Antibody Fv design against a bacterial DUF2188 domain-containing protein

Target: MKRADLDTVLTHDGREWVVRADGIEARGADWGELDESLRRALAGSGRYAPGSRVRVFMGFDFETLPRWLRQYHYHYFNRWVEIRV

Starting Fv, with the heavy chain (HC) and light chain (LC) each numbered sequentially: VH: DVQLQESGPSLVKPSQTLSLTCSVTGDSVEKGMWSWIRKFPGNRLEYMGFVLTEWFKYYNPSLKSRISITRDTSKNQYYLDLNSVTTEDTATYYCANLHDGYWGQGTLVTVSA VL: DIVLTQSPATLSVTPGNSVSLSCRASQSVFEYLHWYQQKSHESPRLLIKYASTLHSGIPSRFSGSGSGTDFTLSINSVETEDFGMYFCQQDKNQHVTFGGGTKLEIK

Predicted structure:
């Protein structure tokens, strides 16, 4: 099992993808924009040295979805991404 | 029983948009993961993408921005639009719900001048 | 892309004998590997889900095994209706890929 440097919660509010962790929030209309937004948030947080590679797990919050969507494997919704600060 | 049926043109000219319809009976397109797959000459299958909700869709990167998959829940149909086709897009196109194992019959689309 | 390599490309068998078909993934797909049958002029038919779960309505002579990168479809006592193409398919994530297929033909 892989270990993440940062565990986050991924949602979609109907307009944007949103990822949240304690003290960090990033948004984007697509995953590319989301990941760039997250890079900027990590850089601005002061918690990561410049140039650091941060392995981020984005776990989708199924509590916000209709019950019928939960029949699909959560691996379609969850993301592992590496962010270079 | 769930049935999927593709419909649309069998011949499309290069540079045009290929538009196909999948008509679904026995289940609602409002709920489910609805896919398009194509089979090239030589039996190679390529996954094109799915629509799950208005905001949760997937398109194969190899199709870049040429592809759009949409649905119309009032007609219980979903659609494939593939822009700027070339002869390399000649294939048999299937609509499918892979999760539940339902496939349409397939429709051959030839792209030729 | 996760590449699925199926072997052999063609498998000749006498009805009544048993066969095994191989699918190898270029990286782990865990158990998210599925098997289809496609006969001439037909759409694909789902046989096995999640490496080993027999799909509803599929005869028990079909079985699947494996996980990670190595998967096997087994057909015990092949019947004449079993001849055709067999594909593996993975959906570890949204980027679904298919194997190149194994043709099962009469010997």
């Amino acid at each position: 099992m892989k270990r993440a440097d940062l565990d986050t919660v991924l949602t979609h509010d109907g307009r944007e993808w949103v990822v949240r962790a304690d003290g960090i929030e990033a948004r984007g209309a697509d995953w590319g924009e989301l990941d760039e937004s997250l890079r900027r948030a990590l850089a601005g947080s002061g918690r990561y040295a410049p140039g650091s590679r941060v392995r981020v797990f984005m776990g989708f919050d199924f509590e916000t979805l209709p019950r019928w969507l939960r029949q699909y494997h959560y691996h379609y919704f969850n993301r592992w991404v590496e962010i270079r600060v | 029983d769930v049935q999927l049926q593709e419909s649309g043109p069998s011949l499309v000219k290069p540079s045009q948009t290929l538009s196909l319809t999948c008509s679904v009976t026995g289940d609602s397109v409002e709920k489910g993961m609805w896919s398009w797959i194509r089979k090239f000459p030589g039996n190679r299958l390529e996954y094109m993408g799915f629509v799950l909700t208005e905001w949760f869709k997937y398109y194969n990167p190899s199709l870049k921005s040429r592809i759009s998959i949409t649905r119309d829940t009032s007609k219980n149909q979903y659609y494939l639009d593939l822009n700027s086709v070339t002869t390399e897009d000649t294939a048999t196109y299937y609509c499918a719900n892979l999760h539940d194992g339902y496939w349409g019959q397939g429709t051959l689309v030839t792209v030729s001048a | 892309d996760i590449v699925l390599t199926q072997s052999p490309a063609t498998l000749s068998v006498t009805p009544g004998n048993s066969v095994s078909l191989s699918c190898r993934a270029s990286q782990s797909v865990f158990e998210y590997l599925h098997w289809y049958q496609q006969k001439s002029h037909e759409s694909p038919r789902l046989l096995i889900k999640y490496a080993s779960t027999l799909h509803s309505g599929i005869p028990s002579r079909f079985s699947g095994s494996g996980s990670g990168t190595d998967f096997t479809l087994s057909i015990n006592s092949v019947e004449t209706e079993d001849f055709g193409m067999y594909f593996c398919q993975q959906d570890k994530n949204q980027h679904v890929t298919f194997g190149g297929g194994t043709k099962l033909e009469i010997k």

All structures and binding outcomes here are computed predictions, and none comes from an experiment.

Round 1 makes LC N93W in CDR-L3. The starting design is the template, and since it cannot be placed reliably on the target, Asn93 has no known partners. The mutation underperforms in silico. The large indole leaves the placement just as uncertain, so no contact explains the result.

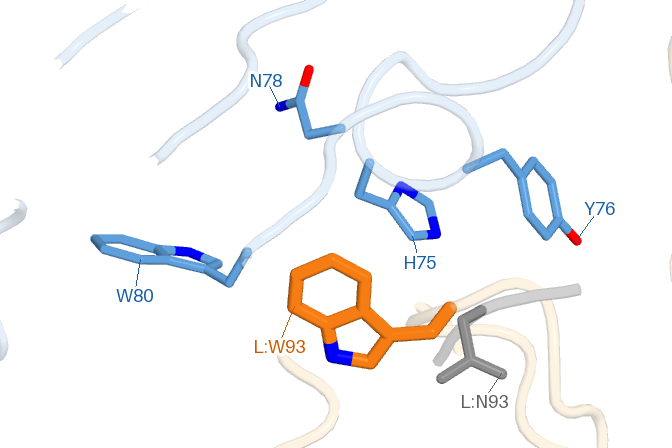
LC N93W near target His75, Tyr76, Asn78 and Trp80, with the old side chain gray, the new one orange and target residues blue. Only one of the repeated predictions is pictured each time, with dashes for its possible hydrogen bonds; a bond that most other predictions lack is treated as absent in the text.

Round 2 tries LC Y32V + D91E, shrinking a CDR-L1 aromatic and lengthening a CDR-L3 acid. The predicted effect is negative. Neither design has a dependable binding mode, and the two mutations cannot be separated.

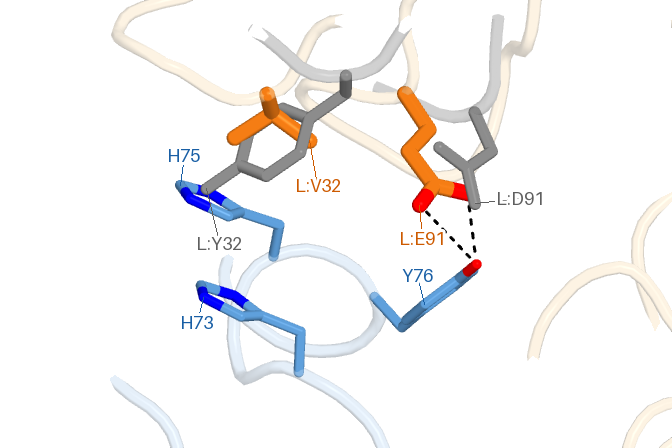
LC Y32V + D91E with target His73, His75 and Tyr76.

Round 3 combines HC E30Q + LC K92F, removing a negative charge from CDR-H1 and a positive one from CDR-L3. The computed result is essentially unchanged. The complex remains unresolved, and the template stays.

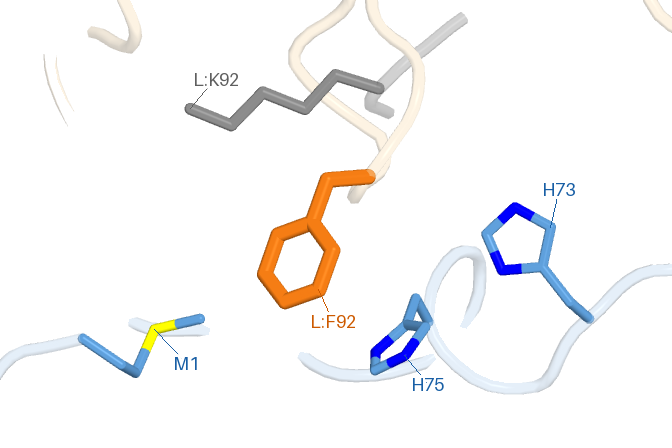
LC K92F with target Met1, His73 and His75.

In round 4, HC F56I + LC D91M replaces a CDR-H2 ring with a branched aliphatic group, and the CDR-L3 acid with a flexible nonpolar one. The pair is computed to be unfavorable, again without a trustworthy structure to say why.

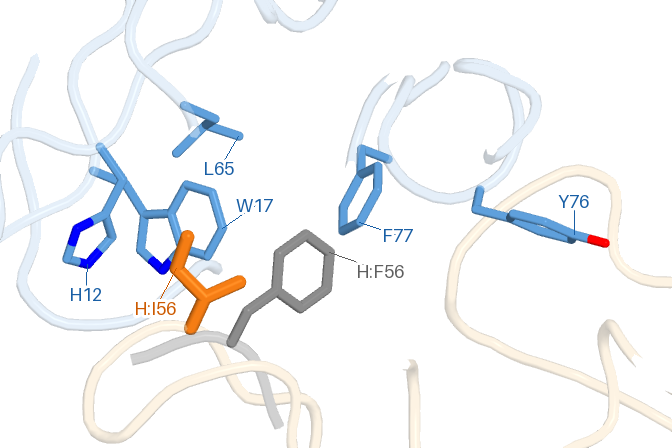
HC F56I with target His12, Trp17, Tyr76 and Phe77.

Round 5, HC K31W + F56Y, puts an indole in CDR-H1 and adds a hydroxyl to the ring at position 56. This gives a predicted loss. The Fv still finds no definite position on the target.

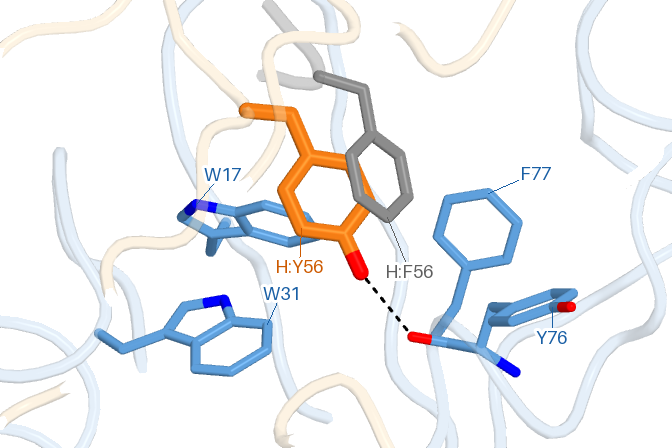
HC F56Y from round 5 with target Trp17, Trp31, Tyr76 and Phe77.

Round 6 tests HC F56H + LC Y50M, making the CDR-H2 ring smaller and more polar while removing an aromatic from CDR-L2. The modelled interaction gets weaker, and there are no reliable contacts to interpret.

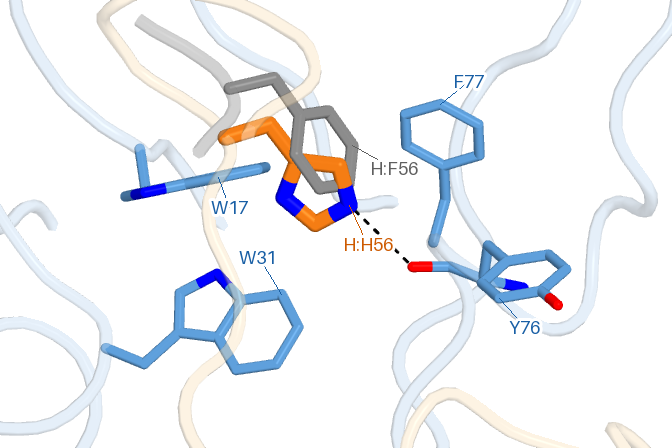
HC F56H with target Trp17, Trp31, Tyr76 and Phe77.

Round 7 makes HC M33W + F56Y, this time pairing the tyrosine with an indole in place of a CDR-H1 methionine. Neither old residue has established partners. The variant outperforms the starting design in silico and becomes the template, now with a defined pose. HC Trp33 lies against target Tyr72 and Tyr76. HC Tyr56 nestles among target Trp17, Trp31 and Phe77 and hydrogen bonds to the backbone of Tyr76. Broad rings plausibly suit this aromatic surface, with the hydroxyl helping to fix their orientation. Round 5 also contained Tyr56, so that residue does not guarantee a gain.

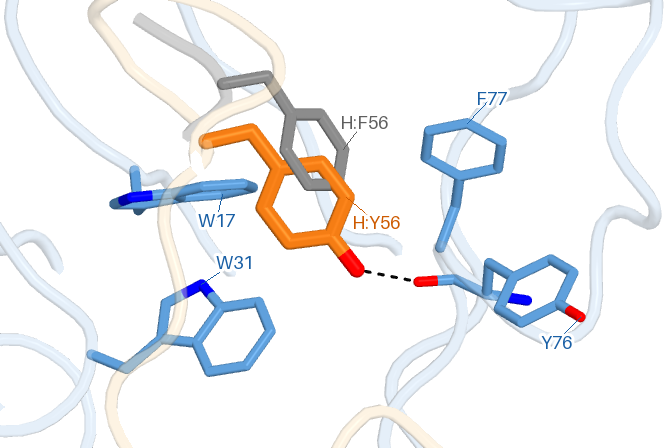
HC F56Y from round 7 with target Trp17, Trp31, Tyr76 and Phe77.

Round 8 makes HC K31V, where the lysine rests against target Trp68. The predicted loss is large, and the pose becomes uncertain. A lysine can lay its long methylene chain across an indole while keeping its charge solvated, and valine may be too short to do the same job.

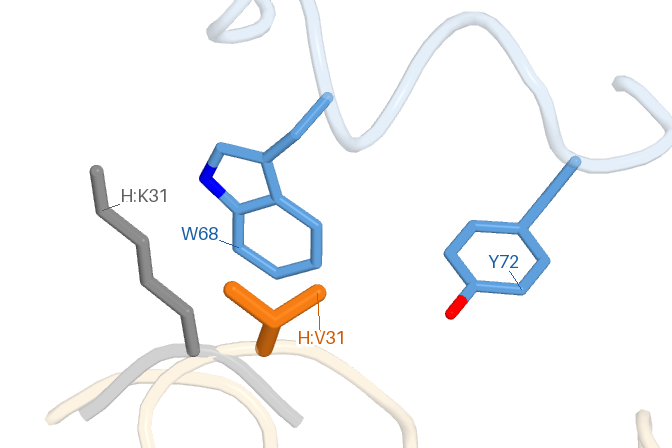
HC K31V with target Trp68 and Tyr72.

Round 9 tries LC Y32R + D91E. In the template, LC Tyr32 touches target His75, while LC Asp91 hydrogen bonds to His75 through its backbone and both packs against and hydrogen bonds to target Tyr76. The pair is computed to be strongly unfavorable, with no reliable placement left. The longer acid could upset the hydrogen bond geometry, or arginine could be a poor substitute for the ring. As in round 2, both positions change together, so the cause stays open.

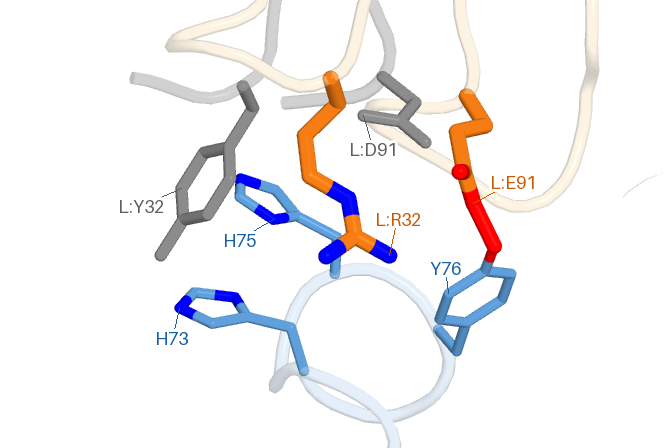
LC Y32R + D91E with target His73, His75 and Tyr76.

Round 10 is HC W33M + LC Q94L. HC Trp33 contacts target Tyr72 and Tyr76, and LC Gln94 in CDR-L3 sits against target Trp31 with a hydrogen bond to the Tyr76 backbone. The modelled interaction gets much weaker and the pose is lost. Giving up the indole is a plausible cause, since no design with Met33 has docked convincingly, but the glutamine's hydrogen bond goes at the same time.

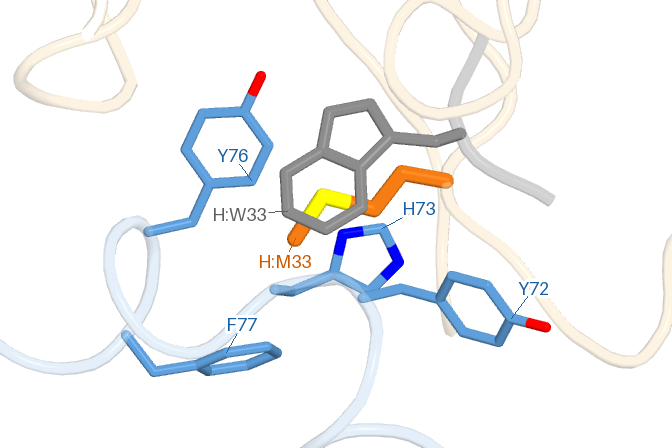
HC W33M with target Tyr72, His73, Tyr76 and Phe77.

Round 11 makes HC W55F + LC Y50P. HC Trp55 in CDR-H2 reaches target His12, Trp17 and Leu69, and LC Tyr50 leans on target His73. The variant underperforms in silico and has no clear binding mode. Both mutations reduce aromatic surface, and proline may also distort CDR-L2, so either could be responsible.

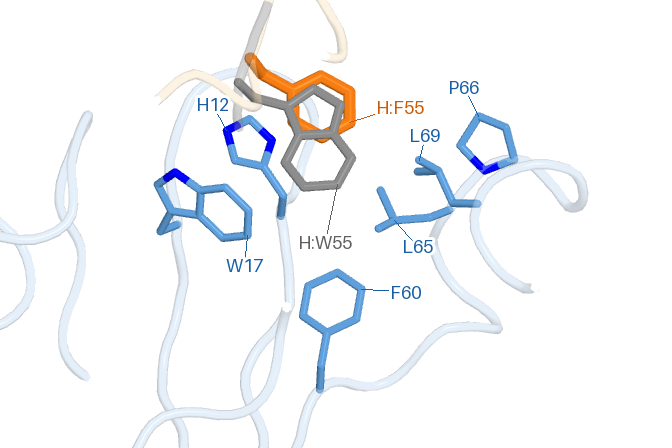
HC W55F with target His12, Trp17, Phe60, Leu65 and Leu69.

Round 12 combines HC T53V + LC K92G. HC Thr53 in CDR-H2 meets target Trp68 and Leu69, while LC Lys92 lies close to another positive charge, target Lys2. The result is a predicted gain, and both mutations enter the template. HC Val53 contacts only Trp68, the backbone of LC Gly92 hydrogen bonds to target His75, and LC Tyr32 now also reaches Tyr76. Valine offers a nonpolar surface of threonine's size, while glycine removes the likely repulsion and may let the loop settle closer. Their separate contributions are unknown.

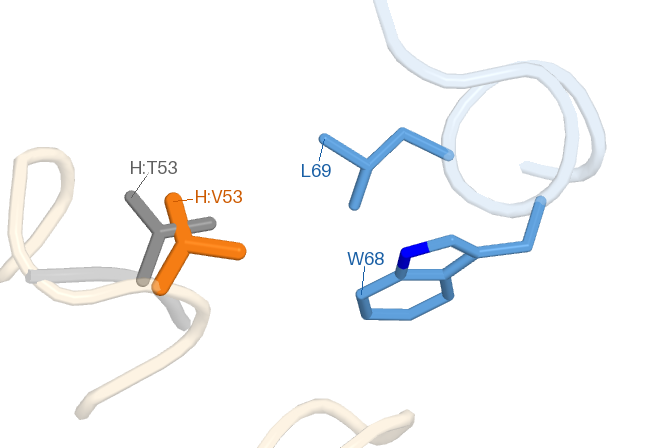
HC T53V with target Trp68 and Leu69.

Round 13 tests LC Q94L alone. In the current template, Gln94 touches target Trp31 but no longer makes its hydrogen bond. The predicted effect is positive, and the mutation is carried forward. Leu94 keeps the same partner, and a hydrocarbon probably suits the indole better than an amide with no bond across the interface. This also points to W33M as the likelier problem in round 10, although the templates differ.

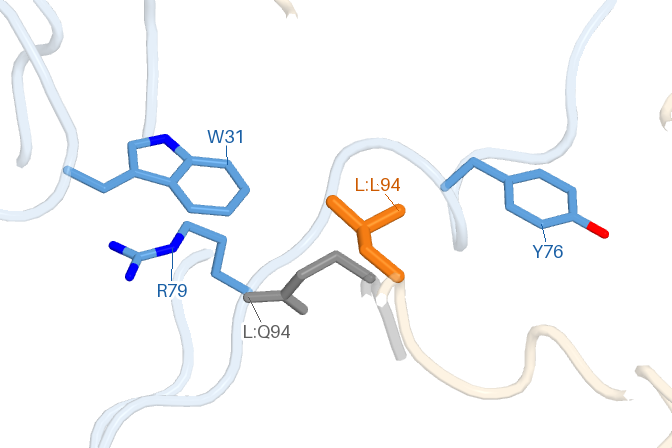
LC Q94L with target Trp31, Tyr76 and Arg79.

Round 14 makes HC L52R in CDR-H2, where the leucine is tucked against target Trp68, Leu69 and Phe77. The variant falls far behind the template in silico and can no longer be placed with confidence. The likely reason is that arginine brings a long, charged group into a hydrophobic patch with no acid to pair with.

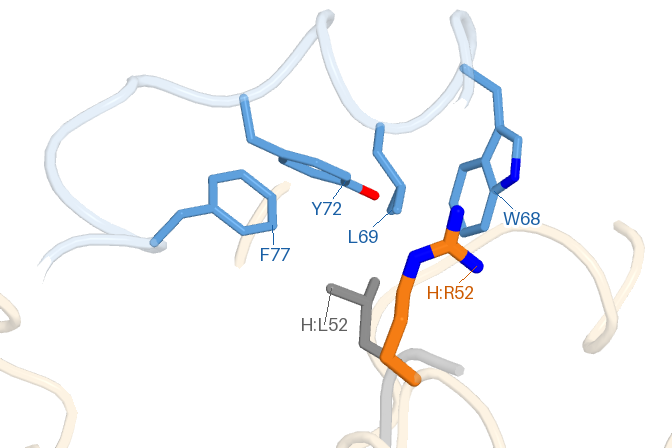
HC L52R, laid onto the template's pose, with target Trp68, Leu69, Tyr72 and Phe77.

Round 15 reverses a charge with HC E30K, at a residue that only grazes target Trp68. The mutation is computed to be highly unfavorable. Lys30 is just as peripheral, so the contacts do not explain the result. Longer-range electrostatics or a change in loop shape are possibilities, though removing the charge, alongside another mutation, made little difference in round 3.

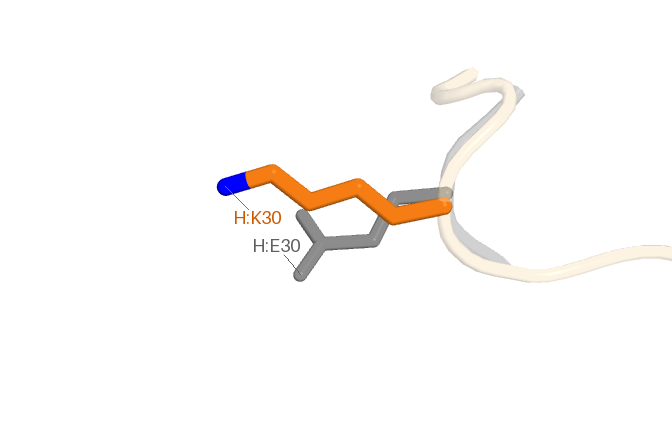
HC E30K, with no target residue close enough to be drawn.

Round 16 makes LC Y32N. The tyrosine hydrogen bonds to target His73 and spreads across His73, His75 and Tyr76. The modelled interaction becomes far weaker. Asn32 touches and hydrogen bonds to His75 but loses the other partners, and a new contact between LC Leu94 and target Tyr76 does not compensate. The breadth of the ring appears to matter more than simply having a hydrogen bond, which is consistent with the valine and arginine variants in rounds 2 and 9.

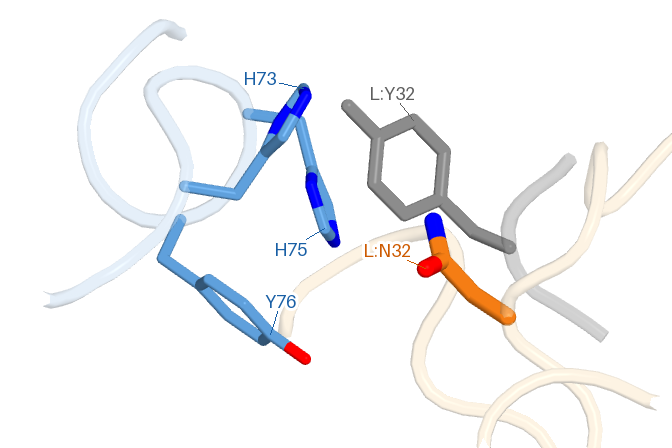
LC Y32N with target His73, His75 and Tyr76.

The best design is the round 13 template, carrying HC M33W + T53V + F56Y and LC K92G + Q94L. It far outperforms the start in silico, although its interface is predicted with only moderate confidence.

Final Fv: VH: DVQLQESGPSLVKPSQTLSLTCSVTGDSVEKGWWSWIRKFPGNRLEYMGFVLVEWYKYYNPSLKSRISITRDTSKNQYYLDLNSVTTEDTATYYCANLHDGYWGQGTLVTVSA VL: DIVLTQSPATLSVTPGNSVSLSCRASQSVFEYLHWYQQKSHESPRLLIKYASTLHSGIPSRFSGSGSGTDFTLSINSVETEDFGMYFCQQDGNLHVTFGGGTKLEIK

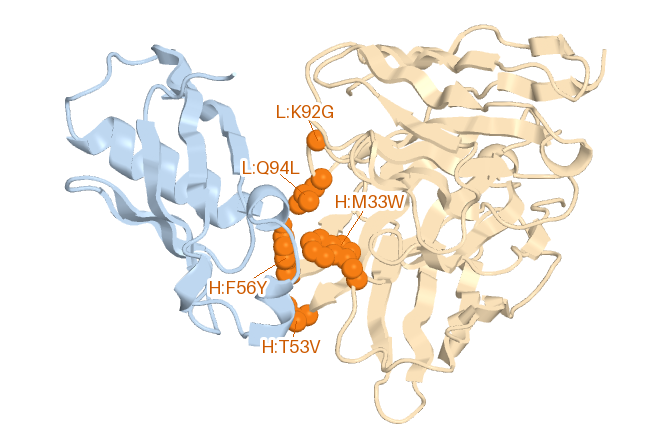
The final complex, with the target pale blue, the Fv pale orange and side chains that differ from the start as orange spheres.

For this target, the predictions favor aromatic and nonpolar packing, supported by well-placed hydrogen bonds. Target Tyr76 is the hub, contacted by HC Trp33, Tyr56 and His99 and by LC Tyr32, Tyr50 and Asp91. The preferred designs have large rings at HC 33 against target Tyr72 and Tyr76, at HC 55 against His12, Trp17, Phe60 and Leu65, and at HC 56 against Trp17, Trp31 and Phe77. The patch around target Trp68 suits aliphatic side chains at HC 52 and 53 and the long lysine at HC 31, while target Trp31 suits leucine at LC 94. Along target His73 and His75, the models favor tyrosines at LC 32 and 50, with Asp91 and Gly92 supplying backbone hydrogen bonds.

The predictions argue against a charge at HC 52, lysine at HC 30, and shortening HC Lys31 or LC Tyr32. They also suggest avoiding a positive charge at LC 92, near target Lys2. The preferences at HC 33, 53, 55 and 56 and LC 50, 91 and 92 rest on paired mutations and are less certain, and HC His99 was never varied.